# Tuning an antibody Fv against the VCBS repeat-containing protein of Adineta ricciae

Target, the VCBS repeat-containing protein of Adineta ricciae: MLYSSDYSPQSLAMGDFNNDNLMDITTANYNNDNIDIYFGYGNGTFYLNNITLETGSQTKPYAIAVGMFNNDTFLDIIVVNYGSNNVGIFLGYGDGSFMDMKVFAIGYGSLPFSILPGHFNNDQMLDFVVANEGTDNLKIFLQTC

Starting Fv, with heavy and light chains each numbered sequentially: VH: EVQLQQSGAELVKPGASVKLSCTASGFPSTDYDIHWVKQRPEKGLEWIGRIHMEVGDTKYDPKFQDKATITADTSSNTAYLQLSSLTSEDTAVYYCAGNDNWGLEYWGQGTTLTVSS VL: DIQMTQSPASLSASVGETVTITCRASGNYAIYVAWYQQKQGKSPQLLVYNTKKLADGVPSRFSGSGSGTQYSLKINSLQPEDFGSYYCQHEHPFSYTFGGGTKLEIK

Modelled complex:
Amino acid sequence: MLYSSDYSPQSLAMGDFNNDNLMDITTANYNNDNIDIYFGYGNGTFYLNNITLETGSQTKPYAIAVGMFNNDTFLDIIVVNYGSNNVGIFLGYGDGSFMDMKVFAIGYGSLPFSILPGHFNNDQMLDFVVANEGTDNLKIFLQTC
Amino acid sequence: EVQLQQSGAELVKPGASVKLSCTASGFPSTDYDIHWVKQRPEKGLEWIGRIHMEVGDTKYDPKFQDKATITADTSSNTAYLQLSSLTSEDTAVYYCAGNDNWGLEYWGQGTTLTVSS
Amino acid sequence: DIQMTQSPASLSASVGETVTITCRASGNYAIYVAWYQQKQGKSPQLLVYNTKKLADGVPSRFSGSGSGTQYSLKINSLQPEDFGSYYCQHEHPFSYTFGGGTKLEIK
């Protein structure tokens, strides 16, 4: 079965969002100001309905990453909003559901377009760095205990 | 054009089991779900669970995990709800509902189950 | 484990009035919500899905809205055929939890 893309996905990432040990997919939909989450059956097909989570008007989500960003065992989704100059985080509950997106501003005119998760300050917390096209720099987000 | 036809009313004794059926027609493919929903007069609608008719995958509300078993016969487009160890709390109308997109768009007529000694 | 808390449990209104029924999801979830109408002795009927989208054949006097934990169904200019029970529902591939219902009665 082919899954219809009614949106123009710009980026995608894989993870296990419902802790069933089957890989799921999330996509950043630049033109539609949302993300999608597709849950896998483990046989190369996905559940009938995906989840669509809004990133907000004119956010133009460009890049997406996954990781455990709040020191729990549940996979989270982080999205770079090119059009609104911010980063959005959807904290996962581990059962395939997510919190509303938390917004972290980057700055006017930044035009963020890329994200890399990692451990940047030796504190066991997953951090991330964002590349900004508009201001031609990097911004590092450090998570704290 | 999608239609869901449910089996007829059941009168059963406490402690027994019952198997209700729901036959679908008019879906364009086998890629659809059948859901079961319980309604007691004063409790509103309660989602029991669902089955994907092509894959056979099931999901249940935790409250019904040990009460209900949902199965399907894909060749006849029929889903089944088996309820075990019946008590008076199981007396209700049971609906099947189907969807091939968001929202439970198609509903059966309901099956009345009465559990009485 | 999402619970949907629907209010009011009952509502009396006259033909022509505008009413709003609300539904609150437990926790801070990003969700979609569906709304159903059920007339006495009949099967439920889908009104709204994906929070805001009207199902086919549903009059435009019905509208859904909401985000975060707060969701609403609004019925403008009630008609005689609108009296009955209304249910919200959390939409998720793994769970389809209903709210407790609202009985809408003619005043």
């Amino acid at each position: 079965m082919l899954y219809s893309s009614d949106y123009s996905p710009q980026s995608l990432a894989m993870g296990d969002f419902n802790n069933d040990n089957l890989m799921d997919i999330t996509t950043a939909n630049y033109n539609n100001d949302n993300i999608d989450i597709y849950f896998g059956y483990g046989n190369g097909t996905f559940y009938l309905n995906n989840i669509t989570l809004e990133t907000g008007s004119q956010t133009k989500p460009y890049a997406i990453a996954v990781g455990m960003f709040n020191n729990d065992t549940f996979l989270d989704i982080i999205v770079v909003n090119y059009g609104s100059n911010n980063v959005g985080i959807f904290l996962g509950y581990g059962d395939g559901s997510f919190m509303d997106m938390k917004v972290f501003a980057i700055g006017y005119g930044s035009l963020p377009f890329s994200i890399l998760p990692g451990h940047f300050n030796n504190d066991q917390m997953l951090d991330f760095v964002v590349a900004n096209e508009g201001t031609d720099n990097l911004k590092i987000f450090l998570q704290t205990c | 054009e999608v239609q869901l036809q449910q089996s007829g009313a059941e009168l059963v004794k406490p402690g027994a089991s019952v198997k209700l059926s729901c036959t679908a027609s008019g879906f364009p493919s086998t890629d659809y779900d059948i859901h079961w929903v319980k309604q007691r007069p004063e409790k509103g609608l309660e989602w029991i669970g669902r089955i994907h008719m092509e894959v056979g995958d099931t999901k249940y509300d935790p409250k019904f995990q040990d009460k209900a078993t949902i199965t399907a016969d894909t060749s006849s487009n029929t889903a089944y709800l088996q309820l075990s160890s019946l008590t008076s709390e199981d007396t209700a109308v049971y609906y099947c509902a189907g969807n091939d997109n968001w929202g439970l768009e198609y509903w059966g007529q309901g099956t009345t189950l009465t559990v009485s000694s | 484990d999402i619970q949907m808390t629907q209010s009011p449990a009952s509502l009396s209104a006259s033909v022509g009035e505008t009413v709003t029924i609300t539904c609150r999801a437990s926790g801070n979830y990003a969700i979609y919500v569906a709304w159903y109408q059920q007339k006495q002795g009949k099967s439920p009927q889908l009104l709204v899905y994906n929070t805001k989208k009207l199902a086919d054949g549903v009059p435009s006097r019905f509208s859904g809205s909401g985000s975060g934990t707060q969701y609403s169904l609004k019925i403008n200019s009630l008609q005689p055929e609108d009296f009955g029970s209304y249910y919200c529902q959390h939409e998720h591939p793994f769970s389809y939890t209903f709210g407790g219902g609202t009985k809408l009665e003619i005043k």

All structures here were modelled, so every effect on binding is a prediction rather than a measurement.

## 1. Heavy Asp31Tyr

The starting Fv served as the first baseline. Its heavy Asp31, in CDR-H1, only grazed target Leu48. Against that baseline, Asp31Tyr was predicted to be far weaker.

The model could no longer place the antibody reliably, leaving no new contacts to inspect. A bulky ring may fit poorly at this edge of the interface, but so faint an original contact explains little. The substitution was dropped.

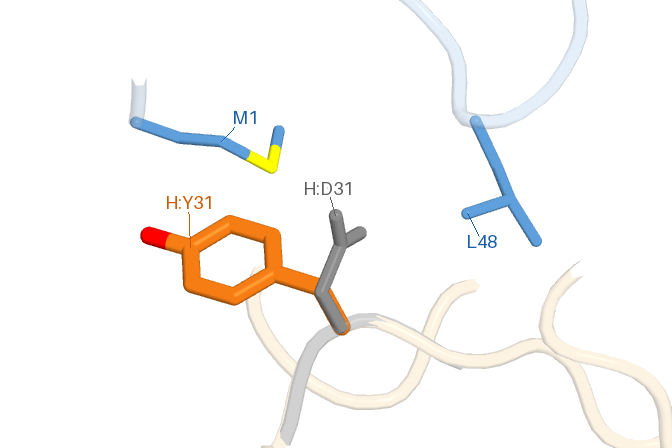
Heavy Asp31Tyr overlaid on the baseline pose near target Met1 and Leu48, with the old side chain gray, the new one orange and target residues blue. Throughout, dashed lines are the polar contacts of just the one model drawn; the text goes by what most predictions agree on, which may be fewer bonds.

## 2. Light Pro93Leu

Light Pro93, in CDR-L3, sat against target Phe39, Tyr47 and Ile51. From the model, one would expect the Pro93Leu variant to bind much more weakly than the baseline.

No dependable binding mode emerged. Leucine is hydrophobic too, but it reaches farther and lacks the ring that restrains proline's backbone, so this patch probably needed a particular shape as well as a nonpolar side chain. Proline stayed.

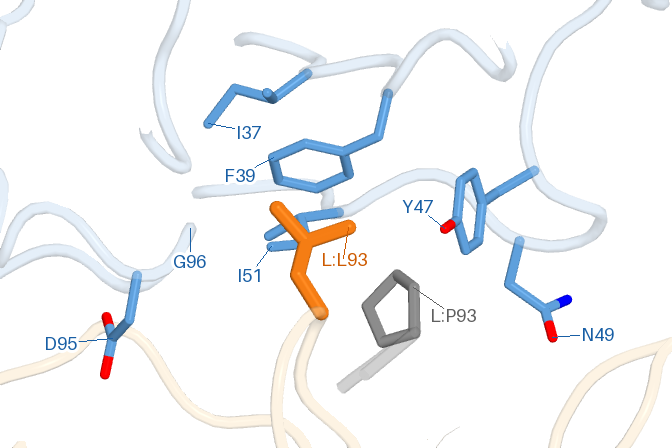
Light Pro93Leu overlaid on the baseline pose, among target residues including Phe39, Tyr47 and Ile51.

## 3. Light Tyr32Val

Light Tyr32, in CDR-L1, lay against target Thr52 and hydrogen-bonded to its backbone. Tyr32Val seemed to leave predicted affinity about intact.

Valine lost the hydrogen bond and only brushed Thr52. Elsewhere, heavy Arg50 gained a hydrogen bond to target Tyr41, and light Lys53 formed a salt bridge with target Asp6. Either those offset the loss or the tyrosine had contributed little. The baseline was unchanged.

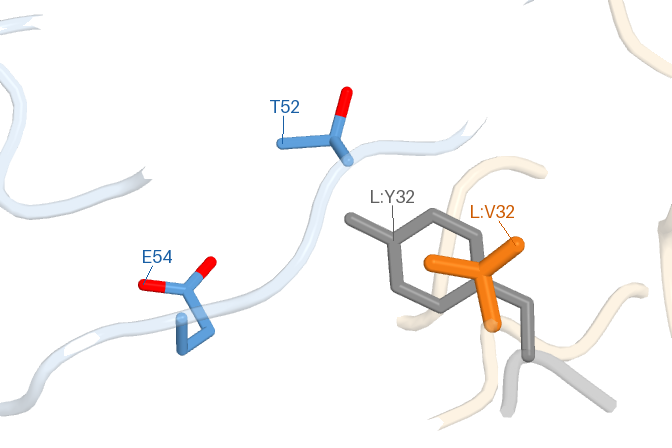
Light Tyr32Val beside target Thr52 and Glu54.

## 4. Heavy Val55Leu + light Phe94Tyr

Heavy Val55, in CDR-H2, rested on target Tyr41, while light Phe94, in CDR-L3, nestled against target Asn18, Phe39 and Tyr47. Going by the prediction, this double variant may well bind far less tightly than the baseline.

Its position on the target was too uncertain to read contacts from. Both substitutions enlarged a side chain that was already in contact, and tyrosine added a hydroxyl that would need a partner if buried. Crowding was plausible at either site, so neither could be singled out, and both were discarded.

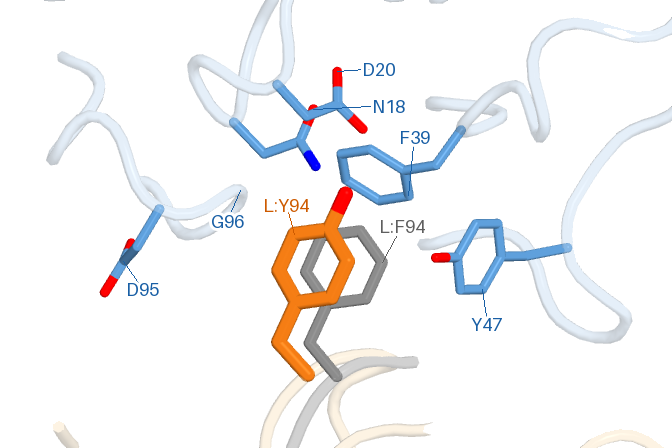
Light Phe94Tyr overlaid on the baseline pose, near target residues including Asn18, Phe39 and Tyr47.

## 5. Heavy Tyr32Phe

Heavy Tyr32, in CDR-H1, made only glancing contact with target Leu48. Within the Fv, Tyr32Phe did not appreciably alter computed affinity.

Phenylalanine skimmed Leu48 in the same way, although light Pro93 lost its packing against target Tyr47. The hydroxyl apparently did little for the interface. With nothing gained, the baseline kept tyrosine.

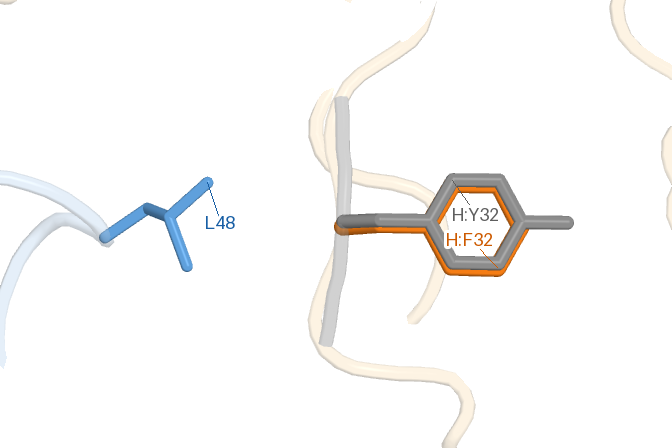
Heavy Tyr32Phe next to target Leu48.

## 6. Light Tyr29Leu

Light Tyr29, in CDR-L1, leaned on target Tyr93 and Ser97. As a variant of the baseline, Tyr29Leu was modelled as an about equally effective binder.

Leucine held on to Tyr93 but not Ser97. This suggested that nonpolar contact with the target's ring was enough, with no need for an aromatic partner. The substitution was not adopted.

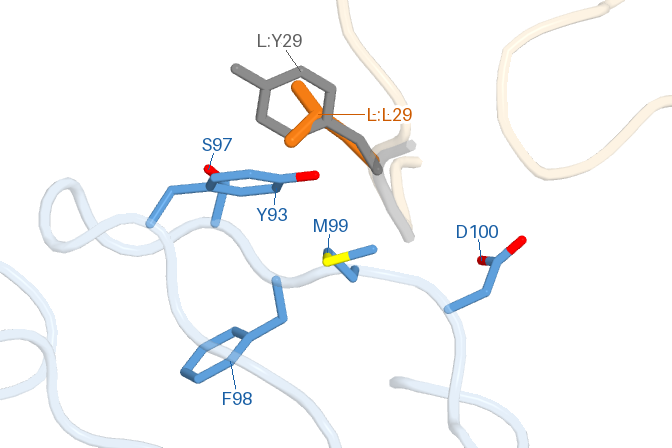
Light Tyr29Leu by the target stretch that includes Tyr93, Ser97 and Phe98.

## 7. Light Tyr32Gln

In the baseline, light Tyr32 still packed against target Thr52 and hydrogen-bonded to its backbone. Compared with that baseline, Tyr32Gln was predicted to be stronger.

Glutamine kept the hydrogen bond while giving up the packing. Heavy Asp57 settled against target Tyr47, and light Lys53 again formed a salt bridge with target Asp6. Since that bridge also appeared with valine, it was unlikely to be the whole explanation. A slimmer polar side chain may simply have suited the exposed backbone of this target strand. This variant became the baseline.

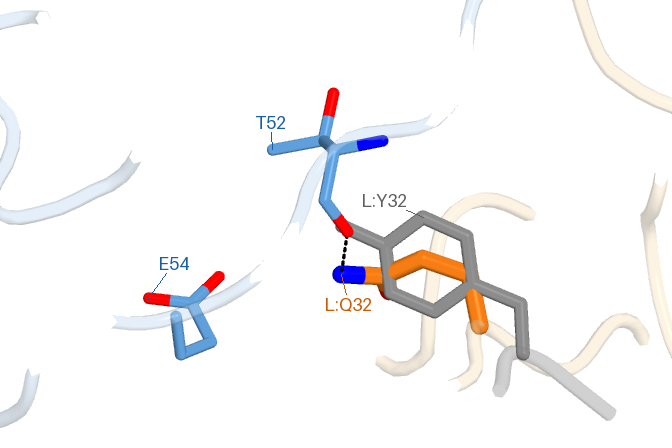
Light Tyr32Gln alongside target Thr52 and Glu54.

## 8. Heavy Leu104Met + light Gln32Ser

Heavy Leu104, in CDR-H3, had no consistent contact with the target, and light Gln32 hydrogen-bonded to the backbone of target Thr52. One would expect this variant, as modelled, to bind more tightly than the baseline.

Met104 likewise made no lasting contact, and Ser32 only skirted target Ile51, Thr52 and Leu53. However, light Ala30 now packed against target Phe90, and light Tyr49 gained packing and a hydrogen bond with target Asp6. Heavy Asp57 lost its hydrogen bond to target Tyr47, and heavy Lys59 its packing there.

The small serine may have let CDR-L1 sit closer, or methionine may have adjusted the Fv from within. Neither was tested alone, so the credit went to the pair, and both were carried forward.

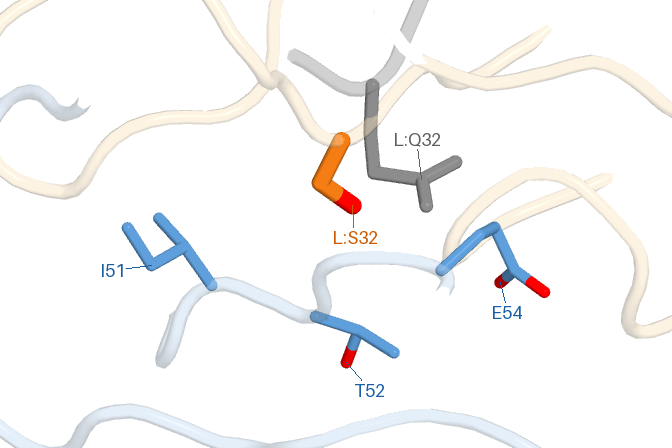
Light Gln32Ser facing target Ile51, Thr52 and Glu54.

## 9. Heavy Arg50Tyr + light Tyr96Ser

Heavy Arg50, in CDR-H2, lay against target Tyr47. Light Tyr96, in CDR-L3, both packed against and hydrogen-bonded to target Asn49. Together, the substitutions seemed to diminish predicted affinity sharply.

Heavy Tyr50 hardly reached Tyr47, and light Ser96 had no stable contact. Heavy Asp33 and His52 also came away from target Leu48, and heavy Asp57 from target Tyr41. Serine was probably too short to replace tyrosine, and a rigid ring may have been a poor stand-in for flexible arginine. Their shares of the loss were unresolved, and neither was kept.

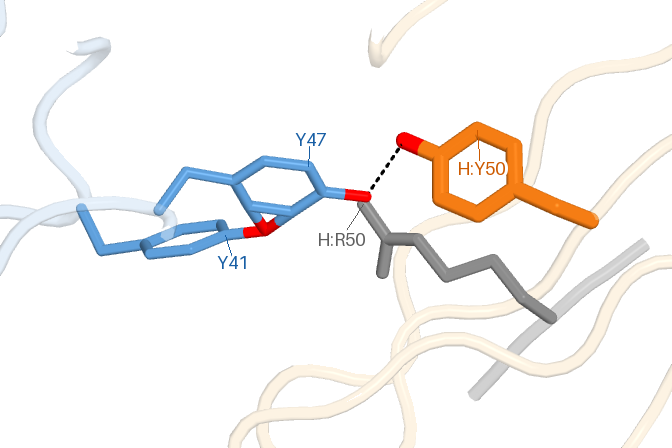
Heavy Arg50Tyr near target Tyr41 and Tyr47.

## 10. Light Ser32Glu + light Pro93Val

Light Ser32 lightly touched target Ile51, Thr52 and Leu53, while light Pro93 packed against target Phe39, Tyr47, Asn49 and Ile51. The model suggested that this variant may well bind much less tightly than the baseline.

Glu32 found no regular partner, and Val93 traded Ile51 for target Asn50. Light Ala30 lost target Leu53 and Phe90, and light Tyr49 lost its hydrogen bond to target Asp6. New contacts from heavy Asp57, Lys59 and Trp102 evidently did not compensate. Glutamate could have been repelled by nearby target Glu54, while losing proline echoed variant 2. Either could have been responsible, and both were dropped.

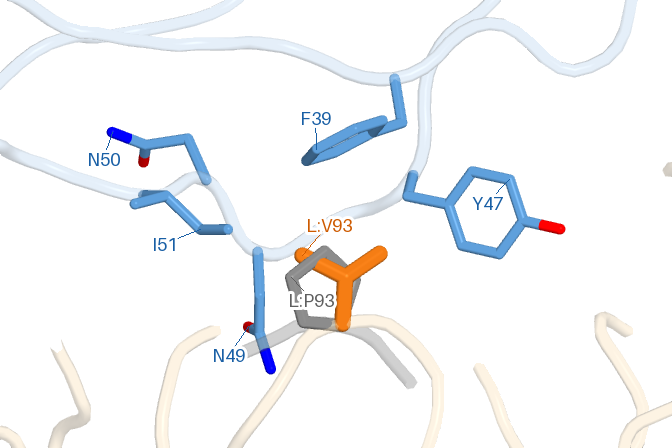
Light Pro93Val against target Phe39, Tyr47, Asn49, Asn50 and Ile51.

## 11. Heavy Asp33Tyr

Heavy Asp33, in CDR-H1, rested against target Leu48. Within the Fv, Asp33Tyr left modelled affinity essentially unchanged.

Tyrosine kept that packing and added a hydrogen bond to the Leu48 backbone, and heavy Asp57, heavy Trp102 and light Asn28 also gained interactions. Meanwhile, heavy Arg50 lost target Tyr47, heavy His52 lost Leu48, and light Tyr49 lost its hydrogen bond to target Asp6. The ring appeared to redistribute contacts with no net benefit, so the baseline stood.

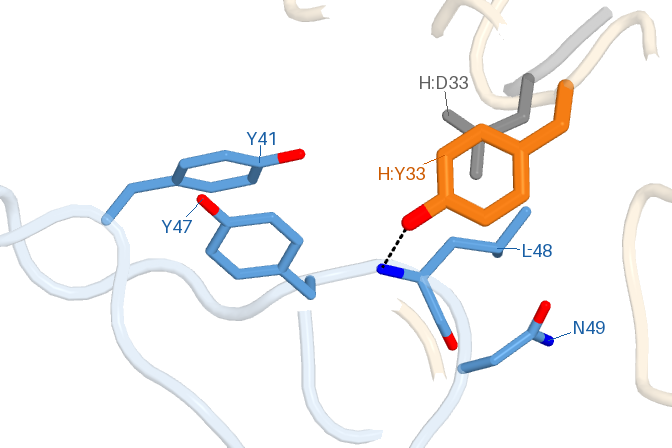
Heavy Asp33Tyr with target Tyr41, Tyr47, Leu48 and Asn49.

## 12. Heavy Asp31Asn

Heavy Asp31 still sat at the rim, just brushing target Leu48. As a variant of the baseline, Asp31Asn was predicted to bind about equally well.

Asparagine made marginal contact with target Met1 and Leu48. Since removing the charge at the same size was tolerated, the trouble with tyrosine in variant 1 more likely came from bulk or shape. Aspartate was retained.

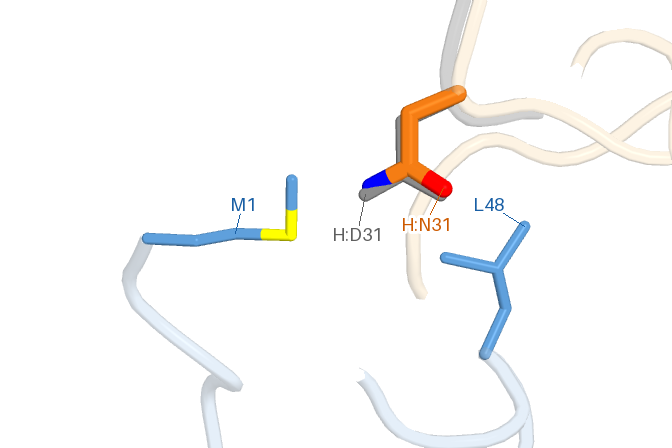
Heavy Asp31Asn close to target Met1 and Leu48.

## 13. Light Phe94Gln

Light Phe94 filled a spot against target Asn18, Phe39 and Tyr47. Relative to the baseline, Phe94Gln was computed to be far weaker.

The model found no convincing placement for this variant. Because the substitution came alone, it pointed directly to the importance of position 94. A flexible polar amide probably could not replace a flat nonpolar ring against the target's aromatics. Phenylalanine stayed.

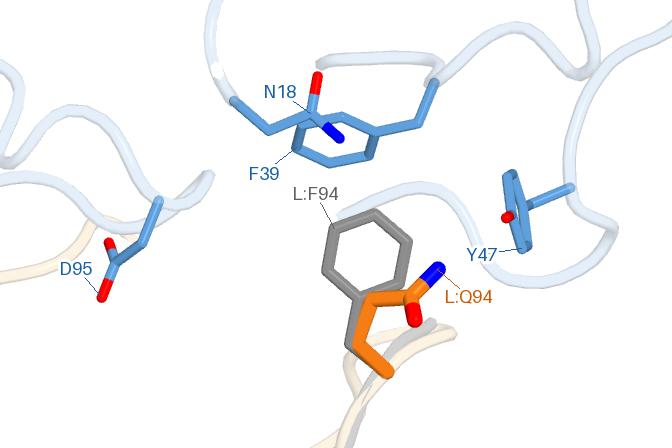
Light Phe94Gln overlaid on the baseline pose, near target Asn18, Phe39, Tyr47 and Asp95.

## 14. Light Thr51Leu

Light Thr51, in CDR-L2, was in faint contact with target Thr52 and Glu54. On the prediction, one would expect Thr51Leu to bind more weakly than the baseline.

Leucine made no persistent contact. Its neighbors also let go, with light Tyr49 losing target Asp6 and light Asn50 losing target Thr52, although heavy Asp57, Lys59 and Trp102 gained contacts. The small threonine may have helped CDR-L2 lie against the target, a role that a larger hydrophobic residue filled poorly. The substitution was set aside.

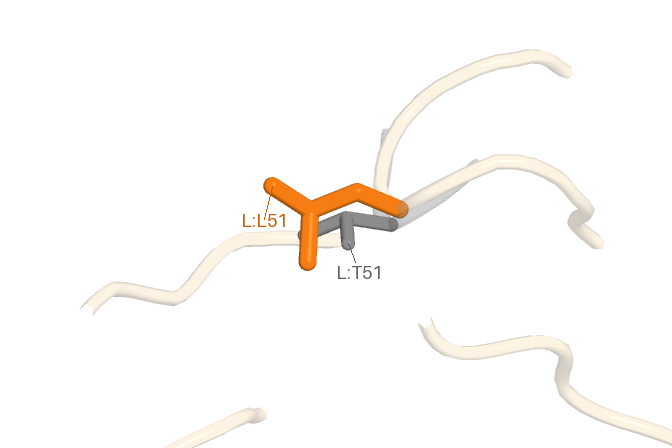
Light Thr51Leu with the baseline overlaid on the variant's pose, and no target residue near enough to draw.

## 15. Light Lys53Asn

Light Lys53, in CDR-L2, packed against target Asp6 and Tyr7. Lys53Asn seemed to enhance predicted affinity.

Asparagine had no sustained contact with the target, and light Tyr49 lost both its packing and its hydrogen bond with Asp6. The contacts therefore did not explain the gain, though they suggested that holding Asp6 was dispensable. This variant became the baseline.

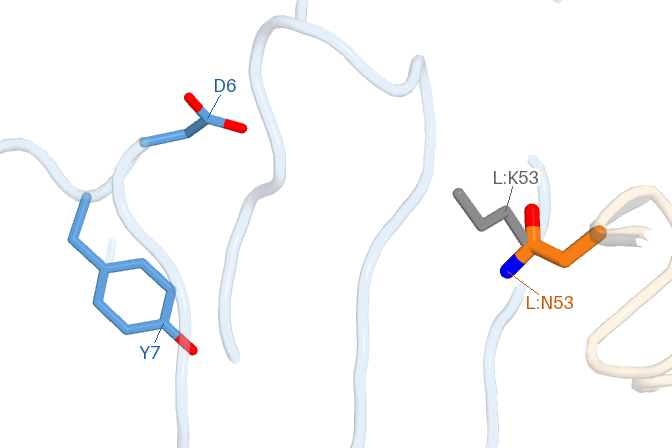
Light Lys53Asn near target Asp6 and Tyr7.

## 16. Heavy Asn101Met + light Thr51Tyr

Heavy Asn101, in CDR-H3, grazed target Leu48 and Asn49, and light Thr51 just reached target Glu54. Judging by the model, this pair may well bind far less tightly than the baseline.

Neither new side chain engaged the target consistently. Light Asn28 lost its hydrogen bond to the backbone of target Asp100, light Ala30 lost target Phe90, and light Asn50 lost target Thr52. Gains at heavy His52, heavy Asp57 and light Pro93 did not make up for this. The Asn50 loss recalled variant 14 and again hinted that position 51 disfavored bulk, but Met101 could also have contributed. Neither substitution was kept.

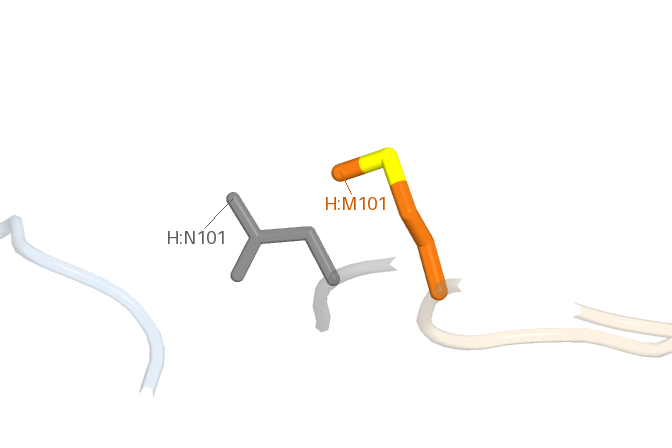
Heavy Asn101Met, with no target residue near enough to draw.

## The best design and what the target favors

The best design was variant 15, carrying heavy Leu104Met + light Tyr32Ser + light Lys53Asn. It had a confidently modelled interface and was predicted to bind far better than the starting Fv.

Its sequence: VH: EVQLQQSGAELVKPGASVKLSCTASGFPSTDYDIHWVKQRPEKGLEWIGRIHMEVGDTKYDPKFQDKATITADTSSNTAYLQLSSLTSEDTAVYYCAGNDNWGMEYWGQGTTLTVSS VL: DIQMTQSPASLSASVGETVTITCRASGNYAISVAWYQQKQGKSPQLLVYNTKNLADGVPSRFSGSGSGTQYSLKINSLQPEDFGSYYCQHEHPFSYTFGGGTKLEIK

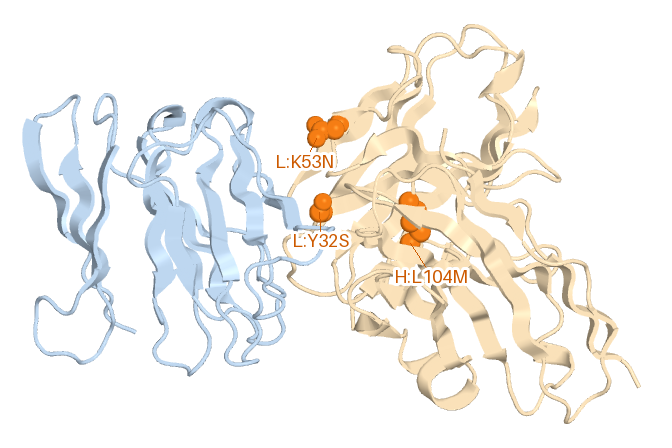
The whole final complex, with the target pale blue, the Fv pale orange and side chains that differ from the start shown as orange spheres.

The predictions most clearly favored keeping compact light Pro93 and aromatic light Phe94 against the target's Phe39 and Tyr47 patch. Beside them, light His92 packed against target Ile51 and hydrogen-bonded to the backbone of target Gly96, while light Tyr96 engaged target Asn49.

The heavy chain covered the adjoining surface, with Arg50 and Lys59 at target Tyr47, Val55 and Asp57 at target Tyr41, and Asp33 and His52 at target Leu48. Heavy Asn99 and Trp102 hydrogen-bonded to target Asn49 and Asn50, respectively. Many of these positions were never varied alone, so their individual weight remained uncertain.

In CDR-L1, the models favored a neutral polar residue smaller than tyrosine at light 32, and accepted tyrosine or leucine at light 29. The best design had light Ala30 tucked against target Leu53 and Phe90, with a backbone hydrogen bond to target Phe98. In CDR-L2, small threonine was preferred at light 51 and asparagine over lysine at light 53, while light Lys52 formed a salt bridge with target Glu54.

The predictions argued against replacing light Pro93 or Phe94, and against adding bulk at heavy 31 or light 51, even though those side chains scarcely touched the target. Glutamate at light 32 and changes to heavy Val55, Arg50 or Asn101 or light Tyr96 deserved caution, although that evidence came only from paired substitutions.